# Nanobody design review: bacterial Neuromedin U

The target is a bacterial protein annotated as Neuromedin U, and the binder is a 120-residue nanobody. Every structure and outcome here is a computed prediction, with no assay behind it.

Target sequence: MRTLPGVIGLLMLLPAISQADEPDAIEKATNPLHLSTSVAVQDYYTPELYGSDRHTNDTLFRATVPVAANDWVPVPQILRMTVPLATRPQPQGYSTGLGDINLFDIFLLKQDGVRIGVGPLITASTASEDELGSGKWQAGLSAIVMKSTPQWMAGTLVQWQKSFAGDDARRDVETATFQPIVIYKLPQGWYLRTSGIWSFNRENDDYYIPVGLGGGRAWKMGGNVVSAFIEPQWTVAHQGDGVPKFTLFAGVSIVM

Starting nanobody: QVQLQESGGGLVQPGGSLRLSCTASESLSYIYSMGWYRQISGKERELVARIRDSGGPTDYSDSVKGRFTITRDNTKNTVYLQMNSLKRGDTAVYYCNAYLDLFYASYEIWGQGTQVTVSS

Residues are numbered sequentially along each chain, without an antibody numbering scheme.

The starting design sits mainly on CDR3. Its Phe103 lies against target Thr175, Ser199 to Asn201 and Asp206 to Tyr208, while Tyr104 meets Leu49, Thr56, Tyr208 and Gly242 to Pro244. Binder Arg52, Asp101 and Glu108 form salt bridges with target Asp167, Arg170 and Arg54, respectively. In CDR1, Tyr32 hydrogen-bonds to target Asp130, and framework Tyr37 and Trp110 rest on target Pro91.

Each candidate is compared with its parent, the best design so far. All changes are in the binder.

## Glu108Phe

This candidate underperforms the parent in silico. Position 108 gives up target Arg54 and Pro91 for Ala169 and Arg170 as the pose shifts. Binder Arg52 and Asp101 also lose their salt bridges, so the cost may reflect the whole rearrangement.

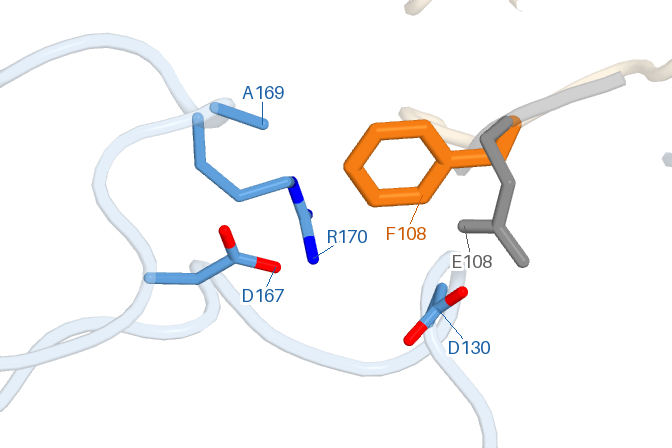
Glu108Phe near target Ala169 and Arg170, with the old binder laid onto the new pose (old side chain gray, new orange, target residues blue). Dashes in these pictures mark polar contacts in a single prediction; the description keeps to bonds found in a majority of the models.

## Arg52Asn/Tyr104Val/Tyr107Arg/Glu108Pro

The combination underperforms by a wide margin, and the model cannot place it reliably. It removes the charges paired with target Asp167 and Arg54, along with two rings that touch Gly242. No single change can be blamed.

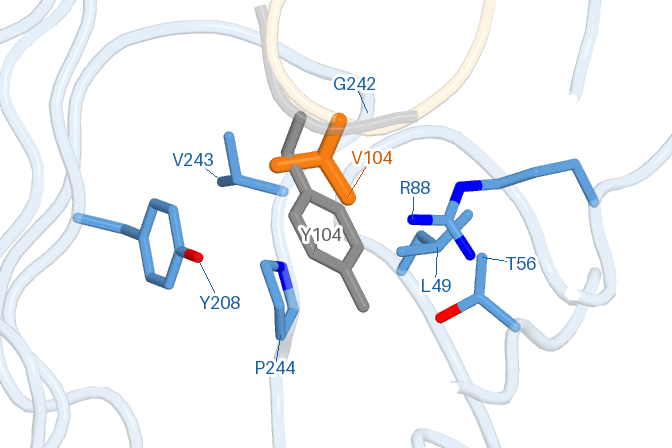
Tyr104Val with target Leu49, Thr56, Tyr208 and Pro244.

## Tyr99Phe/Asp101Leu/Phe103Met/Glu108Pro

In silico, this set falls far below the parent, with no dependable pose. Leucine cannot keep the salt bridge to target Arg170, methionine replaces a well-surrounded ring, and proline constrains the CDR3 backbone. Any of these could contribute.

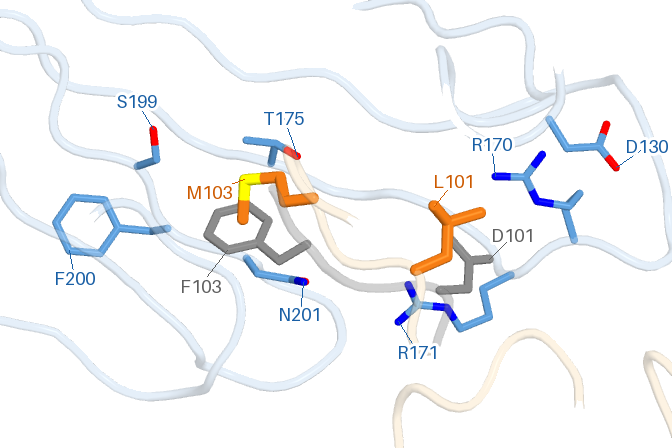
Phe103Met and Asp101Leu with target Arg170, Arg171, Thr175 and Phe200.

## Tyr32Arg/Leu102Lys/Phe103Lys/Ala105His

These changes underperform heavily and leave the pose uncertain. They add three positive charges to positions that touched target Arg170 or Arg171, so repulsion is plausible, as is lost packing at binder position 103.

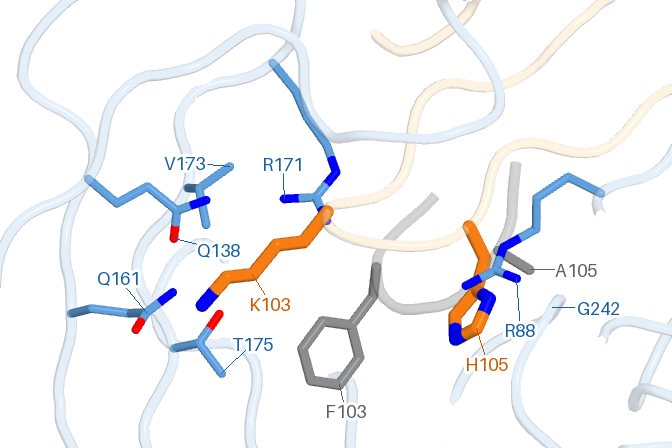
Phe103Lys and Ala105His, laid onto the parent's pose, with target Arg171, Thr175 and Gly242.

## Phe103Tyr

One added hydroxyl makes the candidate underperform severely, and no trustworthy pose emerges. The parent's ring is surrounded by target residues including Thr175, Phe200 and Tyr208. That site may lack room or a hydrogen-bond partner for the hydroxyl.

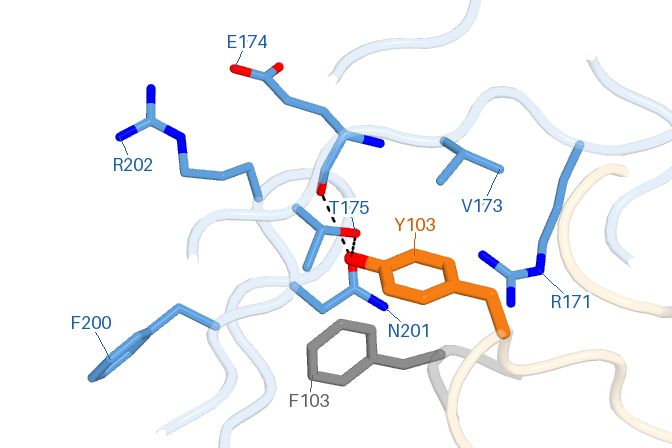
Phe103Tyr with target Val173, Thr175, Phe200 and Asn201.

## Tyr32Asn/Tyr99Arg/Leu102Ile

The parent far outperforms this candidate, whose placement is unresolved. The replaced residues touched target Asp130 and Arg170, Glu131, and Arg171 and Asp241, respectively. Without a pose, contacts cannot explain the loss.

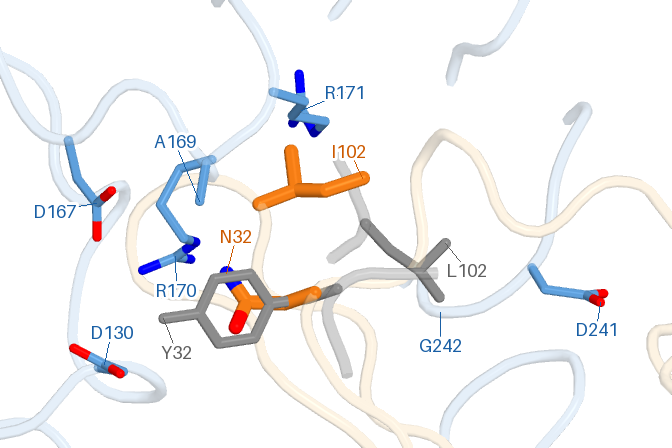
Leu102Ile and Tyr32Asn, laid onto the parent's pose, with target Asp130, Arg170, Arg171 and Asp241.

## Tyr32Leu

Tyr32Leu outperforms in silico and becomes the parent. This CDR1 position loses its hydrogen bond to target Asp130 but packs against Glu131 as well as Arg170. Binder Arg52 switches from target Asp167 to Glu131, and Glu108 loses its salt bridge. The smaller side chain may let the binder settle better against Glu131.

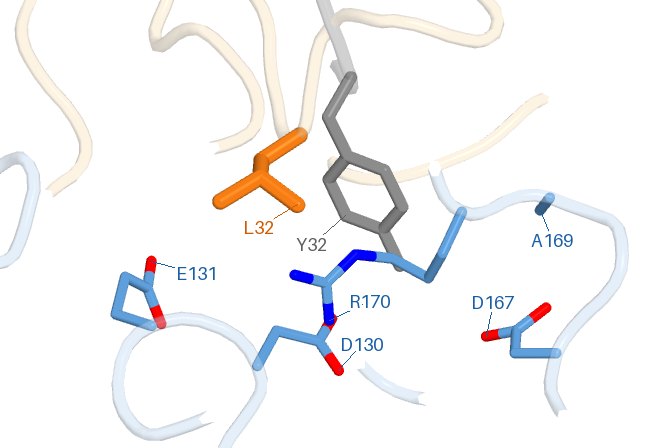
Tyr32Leu with target Asp130, Glu131 and Arg170.

## Tyr99Phe

The candidate performs on a par with the parent and is not kept. In this parent, Tyr99 hydrogen-bonds to the backbone of target Pro89. Phenylalanine gives that up, retains packing on Pro89 to Pro91 and adds Glu131, suggesting that the hydroxyl is dispensable.

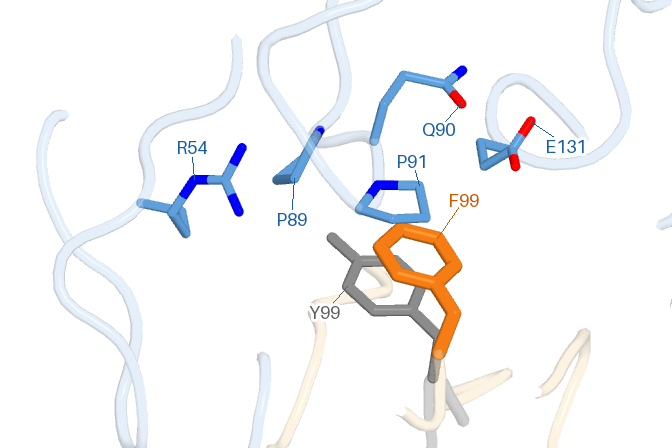
Tyr99Phe with target Pro89, Gln90, Pro91 and Glu131.

## Tyr107Leu

Computed performance is essentially unchanged, so the parent stays. Tyrosine lies against target Asp241 and Gly242, whereas leucine touches Gly51, Ser52 and Asp241. This CDR3 position apparently does not need a ring.

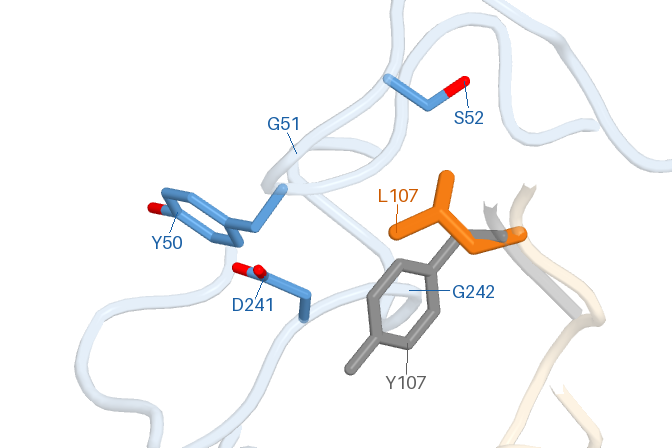
Tyr107Leu with target Gly51, Ser52, Asp241 and Gly242.

## Ser29Asp/Tyr30Asn/Leu102Gly/Glu108Phe

Together these outperform the parent and are carried forward. Phe108 packs on target Arg54, Gln90 and Pro91, where glutamate had no stable contact. Gly102 trades packing on target Glu131 for a backbone hydrogen bond to Arg171. Asn30 still touches Arg171, and Asp29 only grazes it.

Glu108Phe was costly in the starting design, where it displaced a salt bridge, so its effect may depend on context. Credit cannot be divided among these changes.

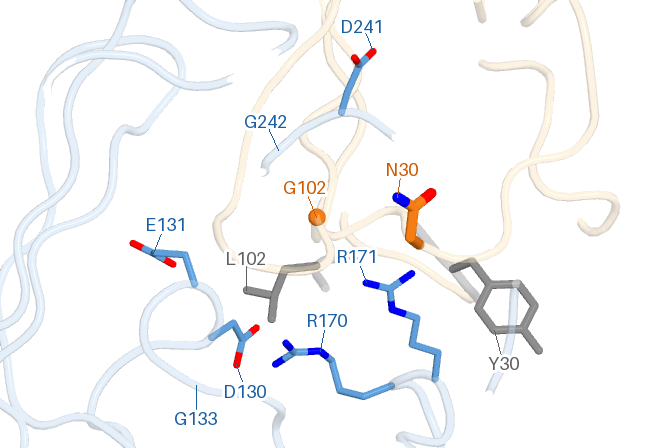
Leu102Gly and Tyr30Asn with target Glu131, Arg170 and Arg171.

## Leu28Ile/Tyr99Phe/Tyr107Leu

This trio outperforms in silico and takes over as parent. Position 28 makes no lasting target contact before or after. Phe99 loses target Pro89 but keeps Gln90, Pro91 and Glu131, and Leu107 retains Asp241 and Gly242. Binder Tyr104 gains hydrogen bonds to target Thr46 and Thr56.

The changes at 99 and 107 were each neutral in the previous parent. Subtle reseating of CDR3 could explain the gain, but its source is not isolated.

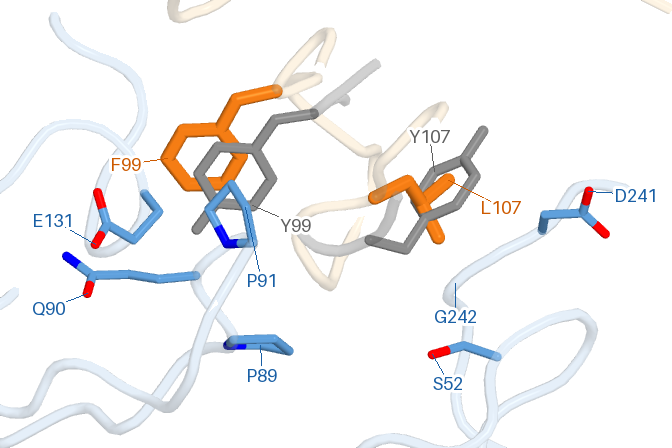
Tyr99Phe and Tyr107Leu with target Pro91, Glu131, Asp241 and Gly242.

## Ala105Phe

Ala105Phe underperforms the parent. Alanine packs on target Leu49 and forms a backbone hydrogen bond with Gly242. The ring reaches Thr56 and Pro89 as well, but that bond disappears, as does binder Phe103's contact with target Thr175. The bulk probably pushes CDR3 out of place.

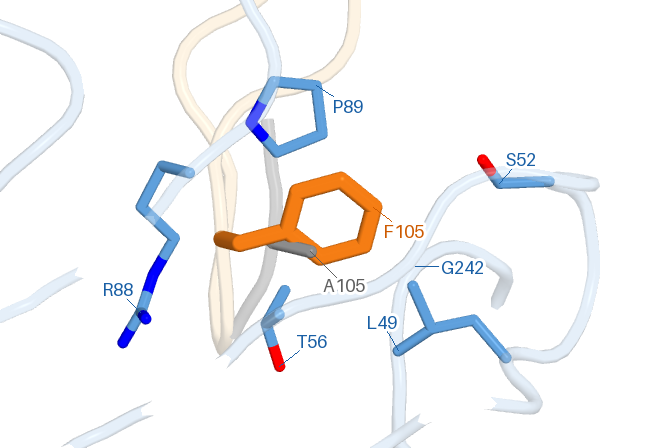
Ala105Phe with target Leu49, Thr56, Pro89 and Gly242.

## Arg52Ile/Asp101Arg/Gly102Leu/Phe108Leu

The candidate underperforms sharply in silico. Ile52 abandons salt bridges to target Asp130 and Asp167. Arg101 pairs with target Glu131 but puts a positive charge beside Arg170, the former partner of Asp101. Leu102 picks up target Asp241, while Leu108 keeps only Pro91. Disrupted charge pairing is a likely contributor, though not the only possibility.

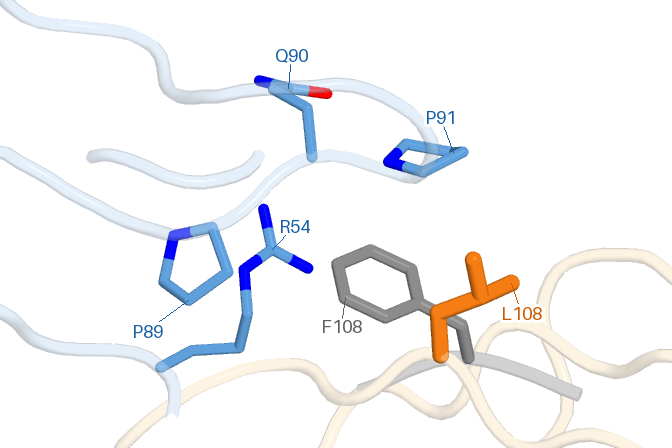
Phe108Leu with target Arg54, Pro89, Gln90 and Pro91.

## Ala105Tyr

With tyrosine here, the design greatly underperforms. The side chain adds a hydrogen bond to target Ser52 and packing on Thr56, Arg88 and Pro89, yet the backbone bond to Gly242 is lost, as with phenylalanine. Binder Tyr104 also loses its backbone bond to target Arg88. Extra side-chain contacts seem a poor trade for a closely seated backbone.

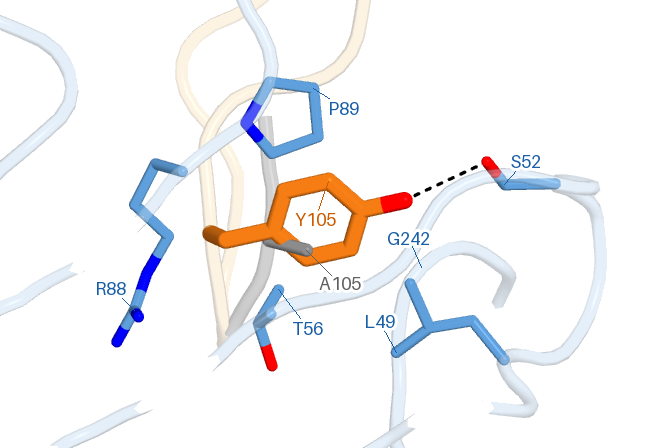
Ala105Tyr with target Ser52, Arg88, Pro89 and Gly242.

## Asn30Gly/Asp101Ser/Phe103Trp/Tyr104Glu

A large drop in computed performance follows these changes. Gly30 only brushes target Arg171, and Ser101 loses the Arg170 salt bridge. Trp103 remains in the Phe200 site but loses Thr175. Glu104 makes new hydrogen bonds to target Tyr208 and Gly242 while surrendering Thr46, Leu49 and Thr56. Several central contacts change at once, leaving the cause open.

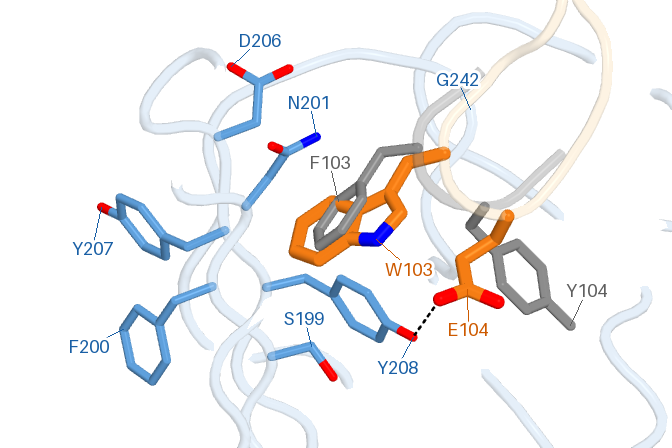
Phe103Trp and Tyr104Glu with target Phe200, Tyr207, Tyr208 and Gly242.

## Asn30Tyr/Leu32Tyr/Phe99Tyr/Phe108Glu

Restoring these starting residues yields a candidate that underperforms by far. Tyr30 keeps target Arg171, Tyr99 regains its bond to Pro89, and Glu108 regains its Arg54 salt bridge. However, positions 32 and 99 both lose target Glu131, and position 108 loses Pro89 and Gln90. The recovered polar bonds apparently do not repay the lost packing.

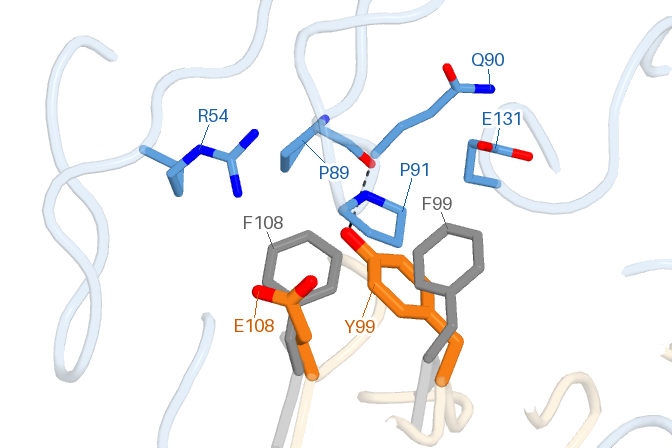
Phe99Tyr and Phe108Glu with target Arg54, Pro89, Pro91 and Glu131.

## Gly102Lys

The parent outperforms this candidate in silico. Glycine lightly touches target Arg171, while lysine just reaches Asp241 without forming a salt bridge. Binder Leu32 loses target Glu131, and Phe99 loses Gln90 and Pro91, suggesting that the long side chain unsettles its neighbors.

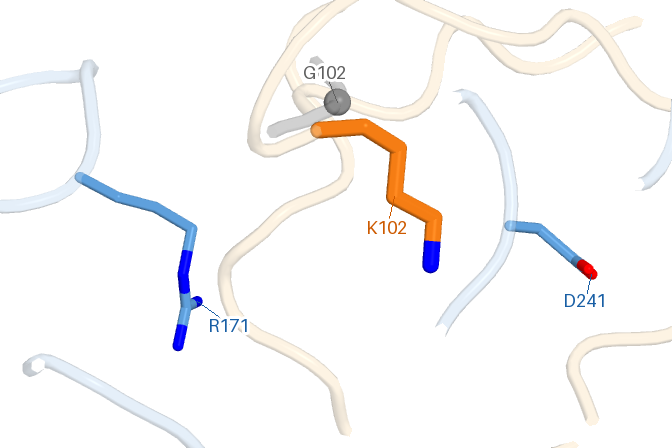
Gly102Lys with target Arg171 and Asp241.

## The resulting design

The best design overall carries Leu28Ile/Ser29Asp/Tyr30Asn/Tyr32Leu/Tyr99Phe/Leu102Gly/Tyr107Leu/Glu108Phe. It far outperforms the starting nanobody in silico, and its interface is predicted with confidence.

Final nanobody: QVQLQESGGGLVQPGGSLRLSCTASESIDNILSMGWYRQISGKERELVARIRDSGGPTDYSDSVKGRFTITRDNTKNTVYLQMNSLKRGDTAVYYCNAFLDGFYASLFIWGQGTQVTVSS

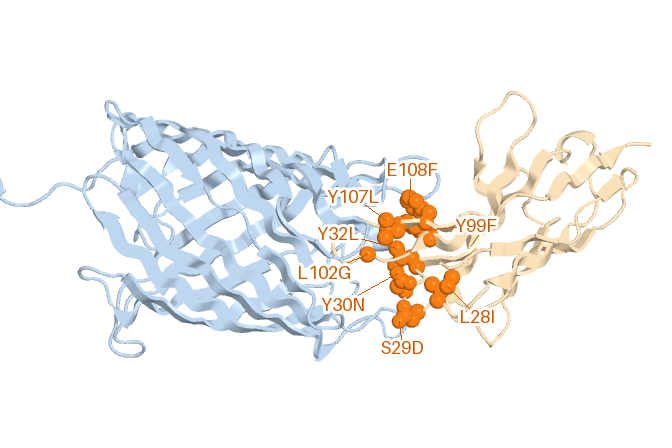
The whole final complex, with the target pale blue, the binder pale orange and side chains that differ from the start as orange spheres.

## What this target wants

The predictions favor a CDR3 core of Phe103, Tyr104 and Ala105. Phenylalanine suits the site around target Phe200 and Tyr208, where even tyrosine fares badly. Tyr104 combines packing on target Leu49 and Pro244 with hydrogen bonds to Thr46 and Thr56. Small Ala105 allows a backbone bond to target Gly242.

Two charged residues look worth keeping: binder Asp101 against target Arg170, and Arg52 against Asp130 and Asp167. Like Tyr104, they were only replaced in combinations, so their individual value is inferred.

Around this core, the predictions favor hydrophobic packing. Leucine at 32, against target Asp130, Glu131 and Arg170, is the only change shown to help alone. Phe99 and Phe108 join binder Tyr37 and Trp110 around target Pro91, although Phe108 succeeded only alongside other changes. Position 107 accepts leucine or tyrosine, and glycine fares better than lysine at 102.

The modelled results argue against a hydroxyl at 103, aromatic bulk at 105 and, less certainly, added positive charge near target Arg170 and Arg171. Additional contacts are not expected to help when they displace the CDR3 backbone.